Target, a SufD family Fe-S cluster assembly protein from Bacteroidota: ISWTQVETGSAITWKYPGVILKGDNSVGEFYSVAMTRNMQVADTGTKMIHLGKNTRSKIVSKGISAGKSHNSYRGLVKIGPNADKSRNFTQCDSLLIGDRCGAHTFPYIENKNRTALLEHEATTSKIGEDQIFYLNQRGIDPEKAVGLIVNGYAKEVLNQLPMEFAVEAQKLLAISLEGSVG

Starting design, a 69-residue minibinder: GLKLKVTVTVKHGRELTKSTVIPDDQVTAELQNRLLYEATETAKRRLLPPGEPNYRVRYIIQFEDDDDN

Co-folded model of the target and the binder:
Amino acid sequence: ISWTQVETGSAITWKYPGVILKGDNSVGEFYSVAMTRNMQVADTGTKMIHLGKNTRSKIVSKGISAGKSHNSYRGLVKIGPNADKSRNFTQCDSLLIGDRCGAHTFPYIENKNRTALLEHEATTSKIGEDQIFYLNQRGIDPEKAVGLIVNGYAKEVLNQLPMEFAVEAQKLLAISLEGSVG
Amino acid sequence: GLKLKVTVTVKHGRELTKSTVIPDDQVTAELQNRLLYEATETAKRRLLPPGEPNYRVRYIIQFEDDDDN
């Protein structure tokens, strides 16, 4: 079972889908990209609860913040006592555009099974205001340049969508950047 | 006990790993998450220059066997 999520344009966004992996060998995947600009606040996350044996979960969360906006990811991964050989992998990446935005990751982990493995990776990268100013002075449209970087950054999430929807999502991310870079 | 391994990596592949083990009789959700947070922040303070925006944190969480029974 797989969920893919693209978030743009709201003043405050709160979304916390949950998955309970009851059946043995069941698989859950969550893919999310959340973009915030201006003063927007996004607080997104997921719950992955492993009950069955040999269950697998994968979480990929991409946060993109610009302006004075803030992105938070909250992930709960719980491995029940009977979930033998179950595995979770979480990837949480944050891209900061400018110097006045923020991002936070709040993992919550509970492993009750001796044979389970949980792995979590988080990265943070920034495009500073000096770099944006430099591009503008050289006649390069900073909104266009940052848009290409954002689309590449979100590619792993967007590749989970059918091509027609992936193209539309790329357009929405680019539109959400307009006026937020600068 | 439950092993919490935290690795922080900065540009050019420099990294610092911190590990801690919670004894089987002391494993709670609160302690797992508190120790994970503390290990992460300690590794970040030791490895990252002030204000460094480009880094990676990786956690590995699993039980390991104790020889002491």

The site lay along the target's strands between Pro107 and Lys126 and the loop joining them. The binder's third strand paired with the target backbone from Leu118 to Thr124 through Tyr55, Val57, Tyr59 and Ile61, while its first helix rested against target Tyr108 to Asn111. Residues numbered above 69 always belong to the target. All structures and binding outcomes here were computed rather than measured.

The first step was Pro53Lys + Tyr59Lys, which won on predicted affinity against the starting design and became the running best. Lys53 lay against target Lys126, as the proline had. Lys59 kept the backbone hydrogen bond to target His120 but gave up the ring's packing on Pro107 and His120. The added positive charge may have suited a target strand bearing Glu119 and Glu121, although no new salt bridge appeared.

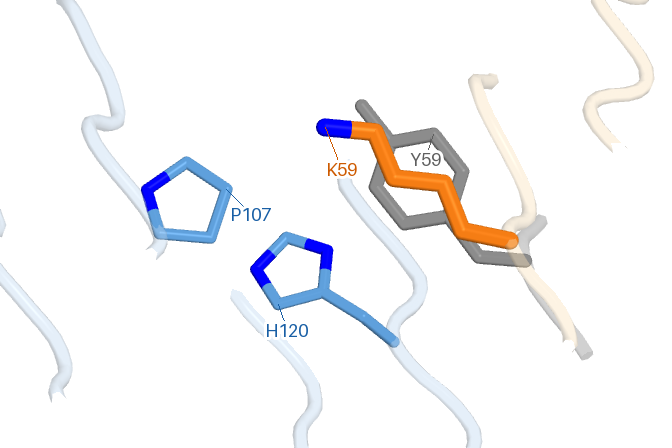
Tyr59Lys is shown with the old side chain in gray, the new one in orange, and target Pro107 and His120 in blue. Here and below, any dashes link polar atoms that lie close in one sampled model; the discussion ignores those that don't recur across predictions.

Following Lys53Tyr + Lys59Tyr + Ile60Val, the binder was predicted to bind less tightly. Tyr53 added contact with target Leu96, Tyr59 regained packing on His120, and position 60 only grazed the target with either side chain. The extra packing brought no net benefit, perhaps because both new charges were gone.

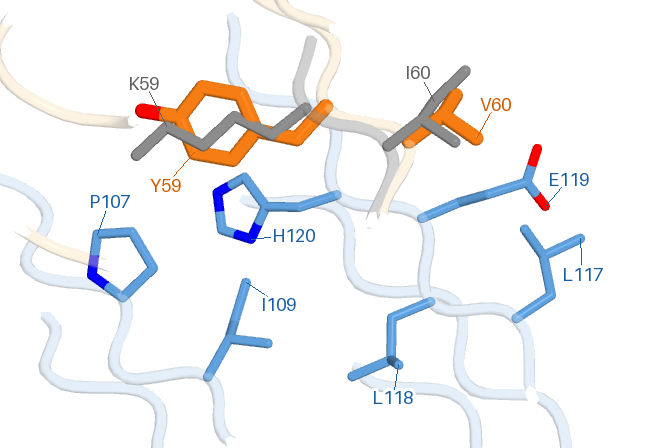
Lys59Tyr + Ile60Val is shown beside target Pro107, Ile109 and Leu117 to His120.

For Lys59Arg + Phe63Tyr + Glu64Val, the computed binding outlook was positive, and all three edits were carried forward. Arg59 added packing and a further hydrogen bond to target His120, plausibly because its broad guanidinium group offers more surface and donors than lysine. Tyr63 stayed against the target loop but lost Lys112, while Val64 gave up a backbone hydrogen bond to Arg114. Arg59 offered the clearest explanation, though its share was not isolated.

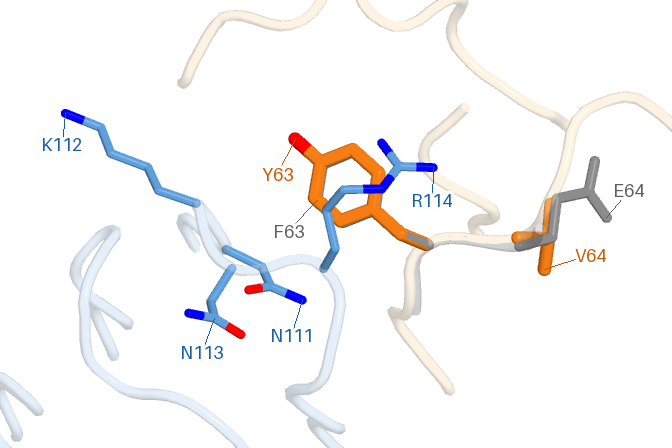
Phe63Tyr + Glu64Val is shown with target Asn111 to Arg114.

The binder was next changed by Tyr55Glu + Tyr63Phe, and predicted binding was impaired. Glu55 kept the strand pairing but no longer packed against target Thr124, and nearby binder Lys53 lost contact with Lys126. Phe63 lost target Asn113. Trading a ring for an acid probably left the start of the binder's third strand less well supported.

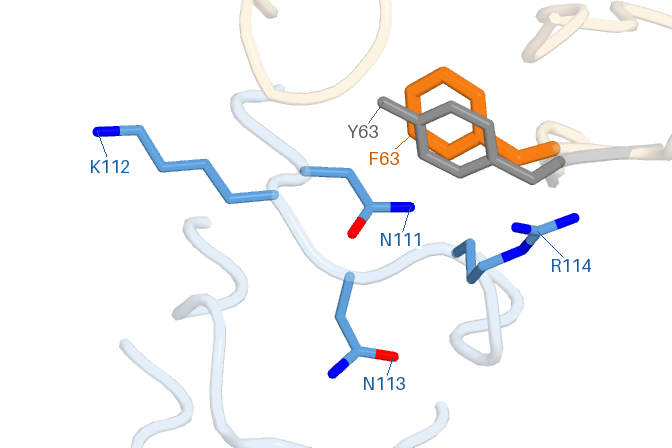
Tyr63Phe is shown with target Asn111, Lys112, Asn113 and Arg114.

Against the running best, Gln32Arg + Ile61Leu lost heavily on modelled affinity. In the binder's helix, Arg32 hydrogen-bonded to the backbone of target Ile109, whereas glutamine had reached Asn111. Leu61 kept its backbone pairing and its contact with Ile109 but stopped packing against Leu118. Moving a side-chain branch may have spoiled the fit to this hydrophobic patch, though either edit could have caused the loss.

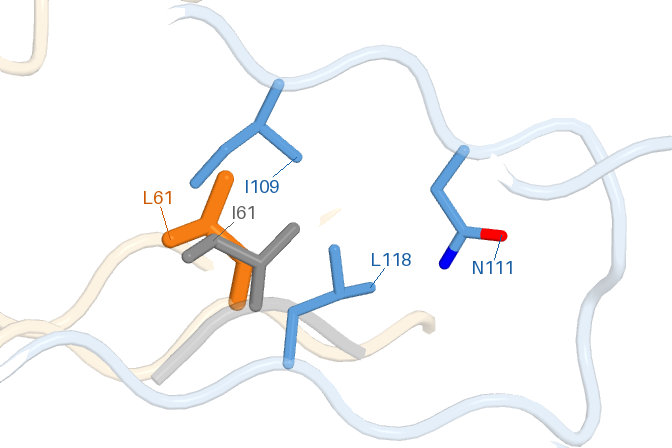
Ile61Leu is shown among target Ile109, Asn111 and Leu118.

After Val57Tyr + Arg59Pro, the binder was expected to bind far less tightly. It could not be placed reliably on the target, so no new contacts could be read. Both original residues had paired with the target backbone, at Ala122 and His120 respectively. Proline lacks an amide hydrogen and restricts the backbone, so it probably disrupted that pairing.

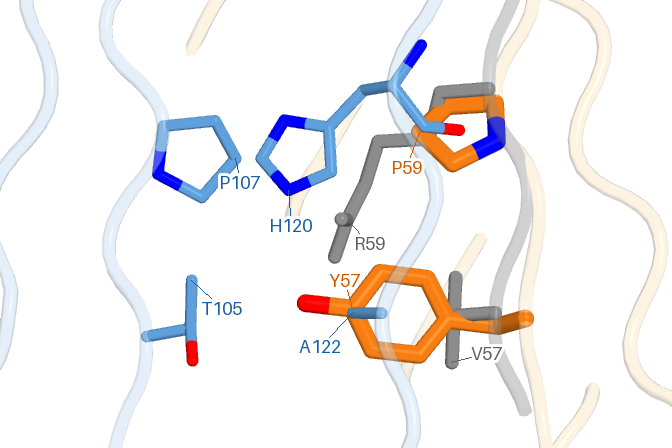
Val57Tyr + Arg59Pro is shown with target Thr105, Pro107, His120 and Ala122.

Ala29Leu + Tyr55Asp had a strongly negative predicted outlook. Leu29 spread from the helix across target Tyr108, Ile109 and Glu110, where alanine had met only Glu110. Asp55, however, lost the packing on target Thr124, and binder Lys53 and Asn54 both let go of Lys126. The resemblance to Tyr55Glu suggested that an acid here loosened the adjoining loop.

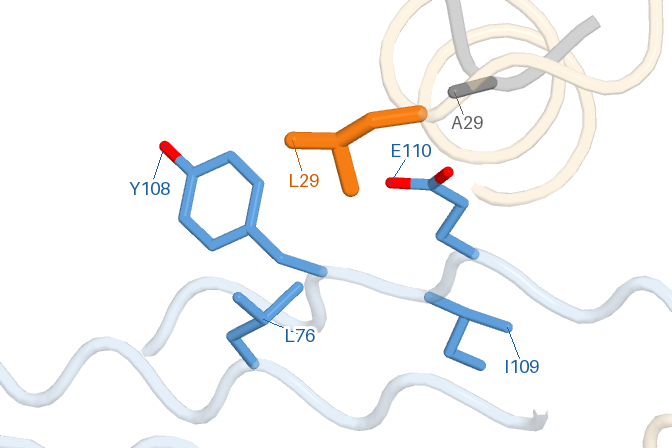
Ala29Leu is shown near target Leu76, Tyr108, Ile109 and Glu110.

The next step made Arg58Ser + Arg59Asn, and what followed was weaker computed binding. Ser58 lost the salt bridge to target Glu119 and only brushed the surface, while Asn59 retained just the backbone pairing with His120. These short, neutral side chains seemed to lack the reach and charge that suited this partly acidic strand.

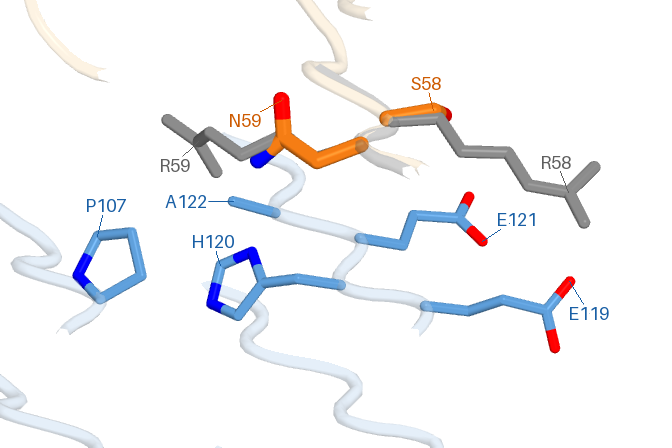
Arg58Ser + Arg59Asn is shown with target Pro107 and Glu119 to Ala122.

The Arg58Asn + Ile61Tyr variant fell far behind the running best on predicted affinity. Asn58 still reached target Glu119, but with a hydrogen bond and packing in place of the salt bridge. Tyr61 kept isoleucine's contacts with Ile109 and Leu118. The lost charge pair or the bulkier ring may have mattered, but the contacts did not account for so large a drop.

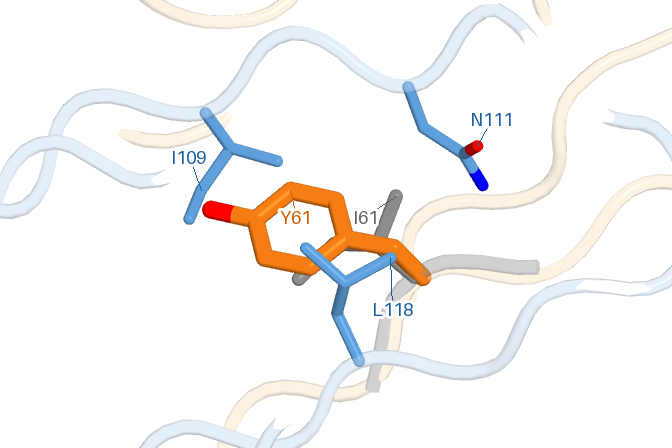
Ile61Tyr is shown beside target Ile109, Asn111 and Leu118.

Following Asp24Ser + Arg59Tyr + Ile61Asn, the modelled binder held the target less tightly. In a binder loop, Ser24 replaced the salt bridge to target Arg114 with a hydrogen bond. Tyr59 kept the His120 contacts and added Pro107 and Ile109, while Asn61 traded packing on Leu118 for a hydrogen bond to Asn111. The new contacts apparently did not repay the loss of charged and hydrophobic side chains.

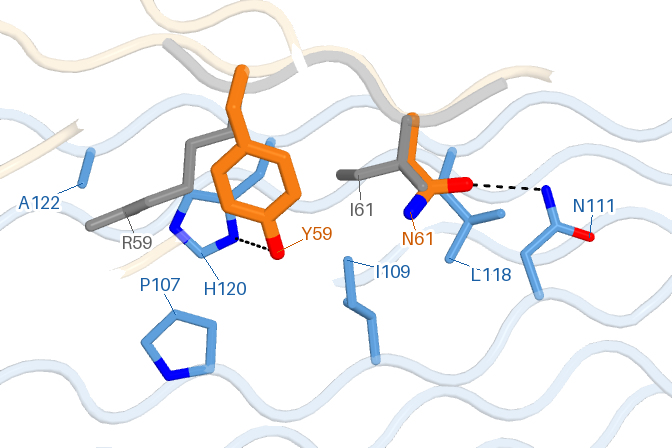
Arg59Tyr + Ile61Asn is shown with target Pro107, Ile109, Asn111, Leu118 and His120.

With Leu2Gln + Val57Arg, the computed outlook was sharply negative. Gln2, on the binder's first strand, gained a hydrogen bond to target Arg114, and Arg57 added packing on Ala122 and a hydrogen bond to Thr124. Yet binder Tyr55, Arg56 and Ile61 lost their packing on Thr124, Glu121 and Leu118 respectively, suggesting that the long arginine disturbed its neighbours along the strand.

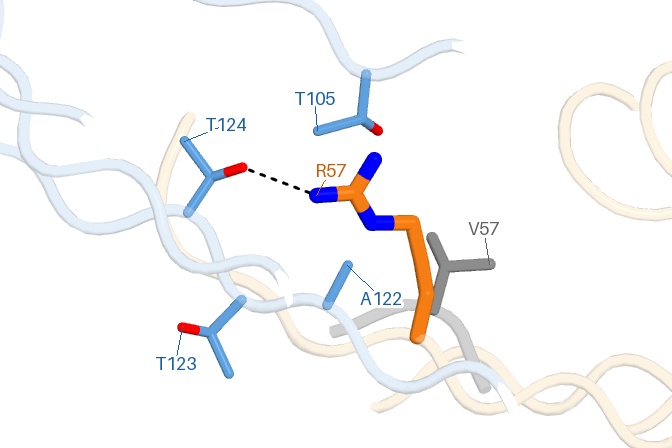
Val57Arg is shown near target Thr105 and Ala122 to Thr124.

Changing the binder by Arg56Tyr + Arg59Leu + Asp65Asn severely impaired predicted binding. Tyr56 preserved the packing on target Glu121 and Thr123 but reduced the Glu121 salt bridge to a hydrogen bond. Leu59 lay against His120 without arginine's extra hydrogen bond, and binder Gln32 lost its bond to Asn111. Position 65 had been marginal already, so removing the arginines was the likelier cause.

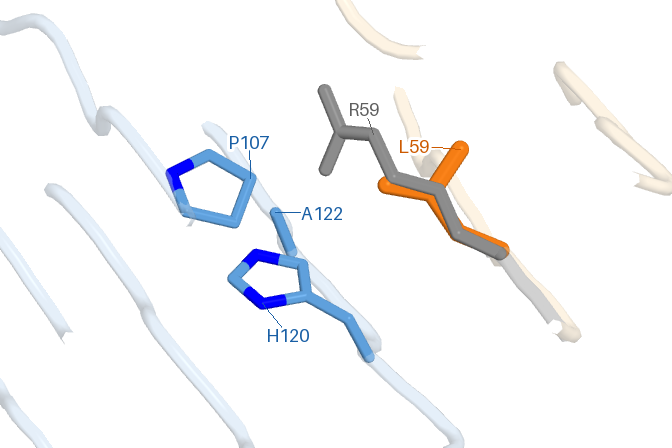
Arg59Leu is shown with target Pro107, His120 and Ala122.

Against the running best, Leu2Gln + Tyr55Trp + Val57Tyr lost by a wide margin on computed affinity. Trp55 covered target Ala122 to Thr124, Tyr57 leaned on Ala122, and Gln2 met Arg114. Farther along the strand, binder Ile61 lost target Ile109 and Tyr63 lost Asn113. Extra bulk at one end may have unseated the other.

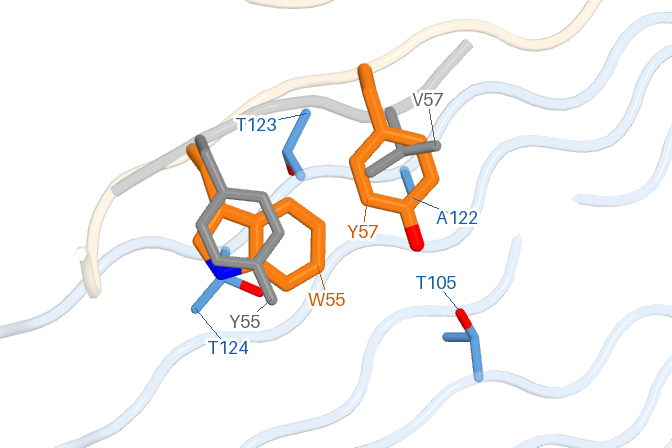
Tyr55Trp + Val57Tyr is shown beside target Thr105 and Ala122 to Thr124.

After Arg58Trp + Ile61Val, the binder was expected to bind less tightly. Trp58 lay across target Phe89, Glu119 and Glu121 but could not form the salt bridge. Val61, a carbon smaller than isoleucine, still touched Ile109 but no longer packed against Leu118. Each edit plausibly removed a useful interaction.

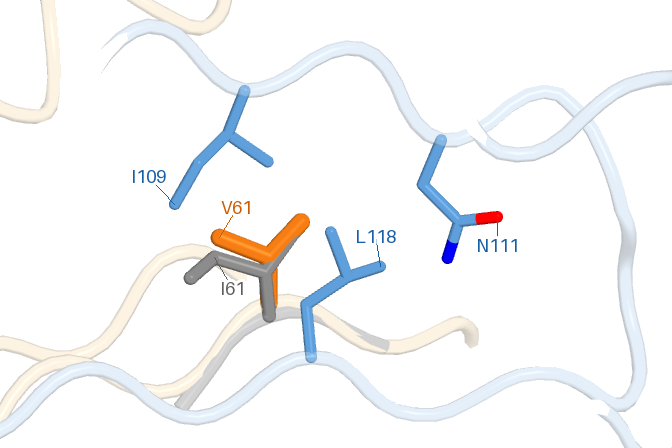
Ile61Val is shown with target Ile109, Asn111 and Leu118.

For Gln32Thr + Ala43Leu, the predicted outlook was positive, and this variant became the running best. Both edits lay in the helix. Thr32 lost the hydrogen bond to target Asn111 and only skimmed Ile109, while position 43 made no lasting target contact before or after. Elsewhere, binder Arg59 gained packing on Pro107, and Tyr63 gained a hydrogen bond to the Asn111 backbone. The benefit may have been indirect, through the way the binder settled, and neither edit could be credited alone.

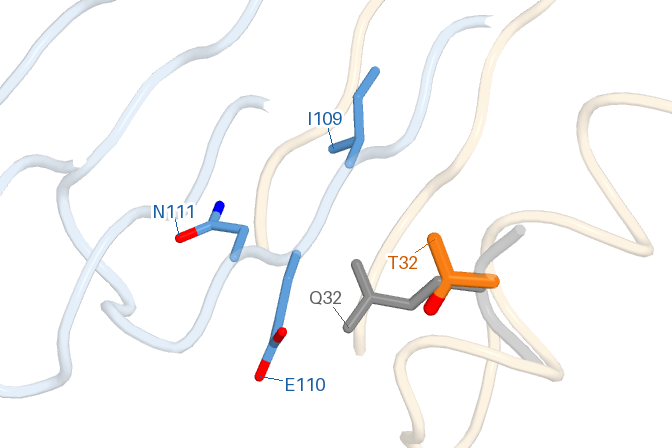
Gln32Thr is shown near target Ile109, Glu110 and Asn111.

The binder was then changed by Glu15Gln + Arg59Met, and modelled binding weakened. Position 15, on the second strand, stayed clear of steady contact with the target. Met59 preserved the packing on target Pro107 and His120 but lost the extra hydrogen bond, and binder Tyr63 lost its bond to Asn111. This suggested that arginine's charged tip mattered beyond its packing.

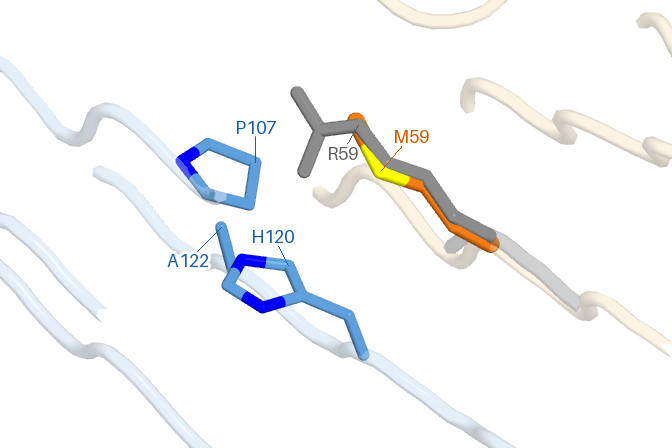
Arg59Met is shown beside target Pro107, His120 and Ala122.

The Val57Ile + Ile61Trp variant lost heavily to the running best on predicted affinity. Ile57 made the same backbone pairing with target Ala122 as valine. Trp61 kept Ile109 and Leu118 and spread onto Pro107, Glu119 and His120. These contacts did not explain the loss, though the larger side chains may have strained the paired strands.

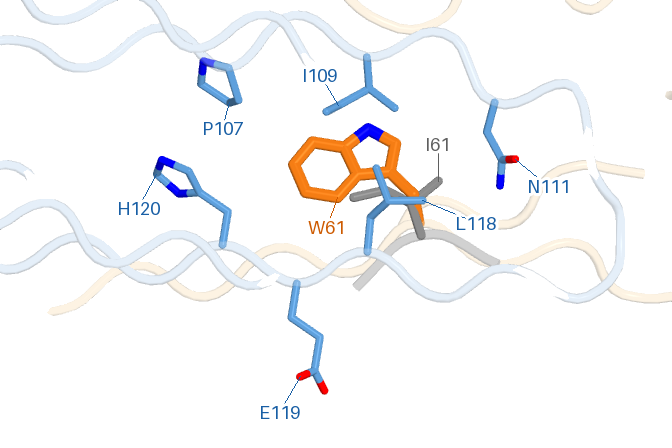
Ile61Trp is shown among target Pro107, Ile109, Asn111 and Leu118 to His120.

The best design overall carried Gln32Thr + Ala43Leu + Pro53Lys + Tyr59Arg + Phe63Tyr + Glu64Val. It was predicted to bind far better than the start, with a confidently modelled interface.

Its sequence: GLKLKVTVTVKHGRELTKSTVIPDDQVTAELTNRLLYEATETLKRRLLPPGEKNYRVRRIIQYVDDDDN

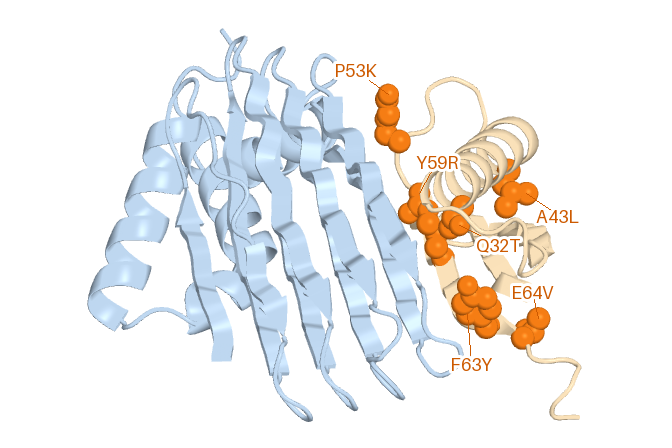
The whole final complex is shown with the target in pale blue, the binder in pale orange, and side chains that differ from the start as orange spheres.

The predictions favored a binder strand paired with target Leu118 to Thr124 through positions 55, 57, 59 and 61. Because edits always came in groups, the side-chain preferences are inferences. Positive charge was the strongest theme: binder Arg56 and Arg58 formed salt bridges to target Glu121 and Glu119, and Arg59 both packed against and hydrogen-bonded to His120. Around them, the favored binder residues were tyrosine at 55 against Thr124, a compact valine at 57, and isoleucine at 61 spanning Ile109 and Leu118. Binder Lys53 and Asn54 held one end at Lys126, Tyr63 and Asp24 held the other around Arg114, and Ala29 and Asn33 supported the helix against Tyr108 to Glu110.

The predictions disfavored variants with an acid at 55, anything larger than valine at 57, proline in the paired strand, a neutral replacement for any of those arginines, or any tested substitute for Ile61. Large aromatic replacements often touched more of the target in designs that fared worse, so preserving strand pairing, charge and close fit appeared to matter more than adding contact.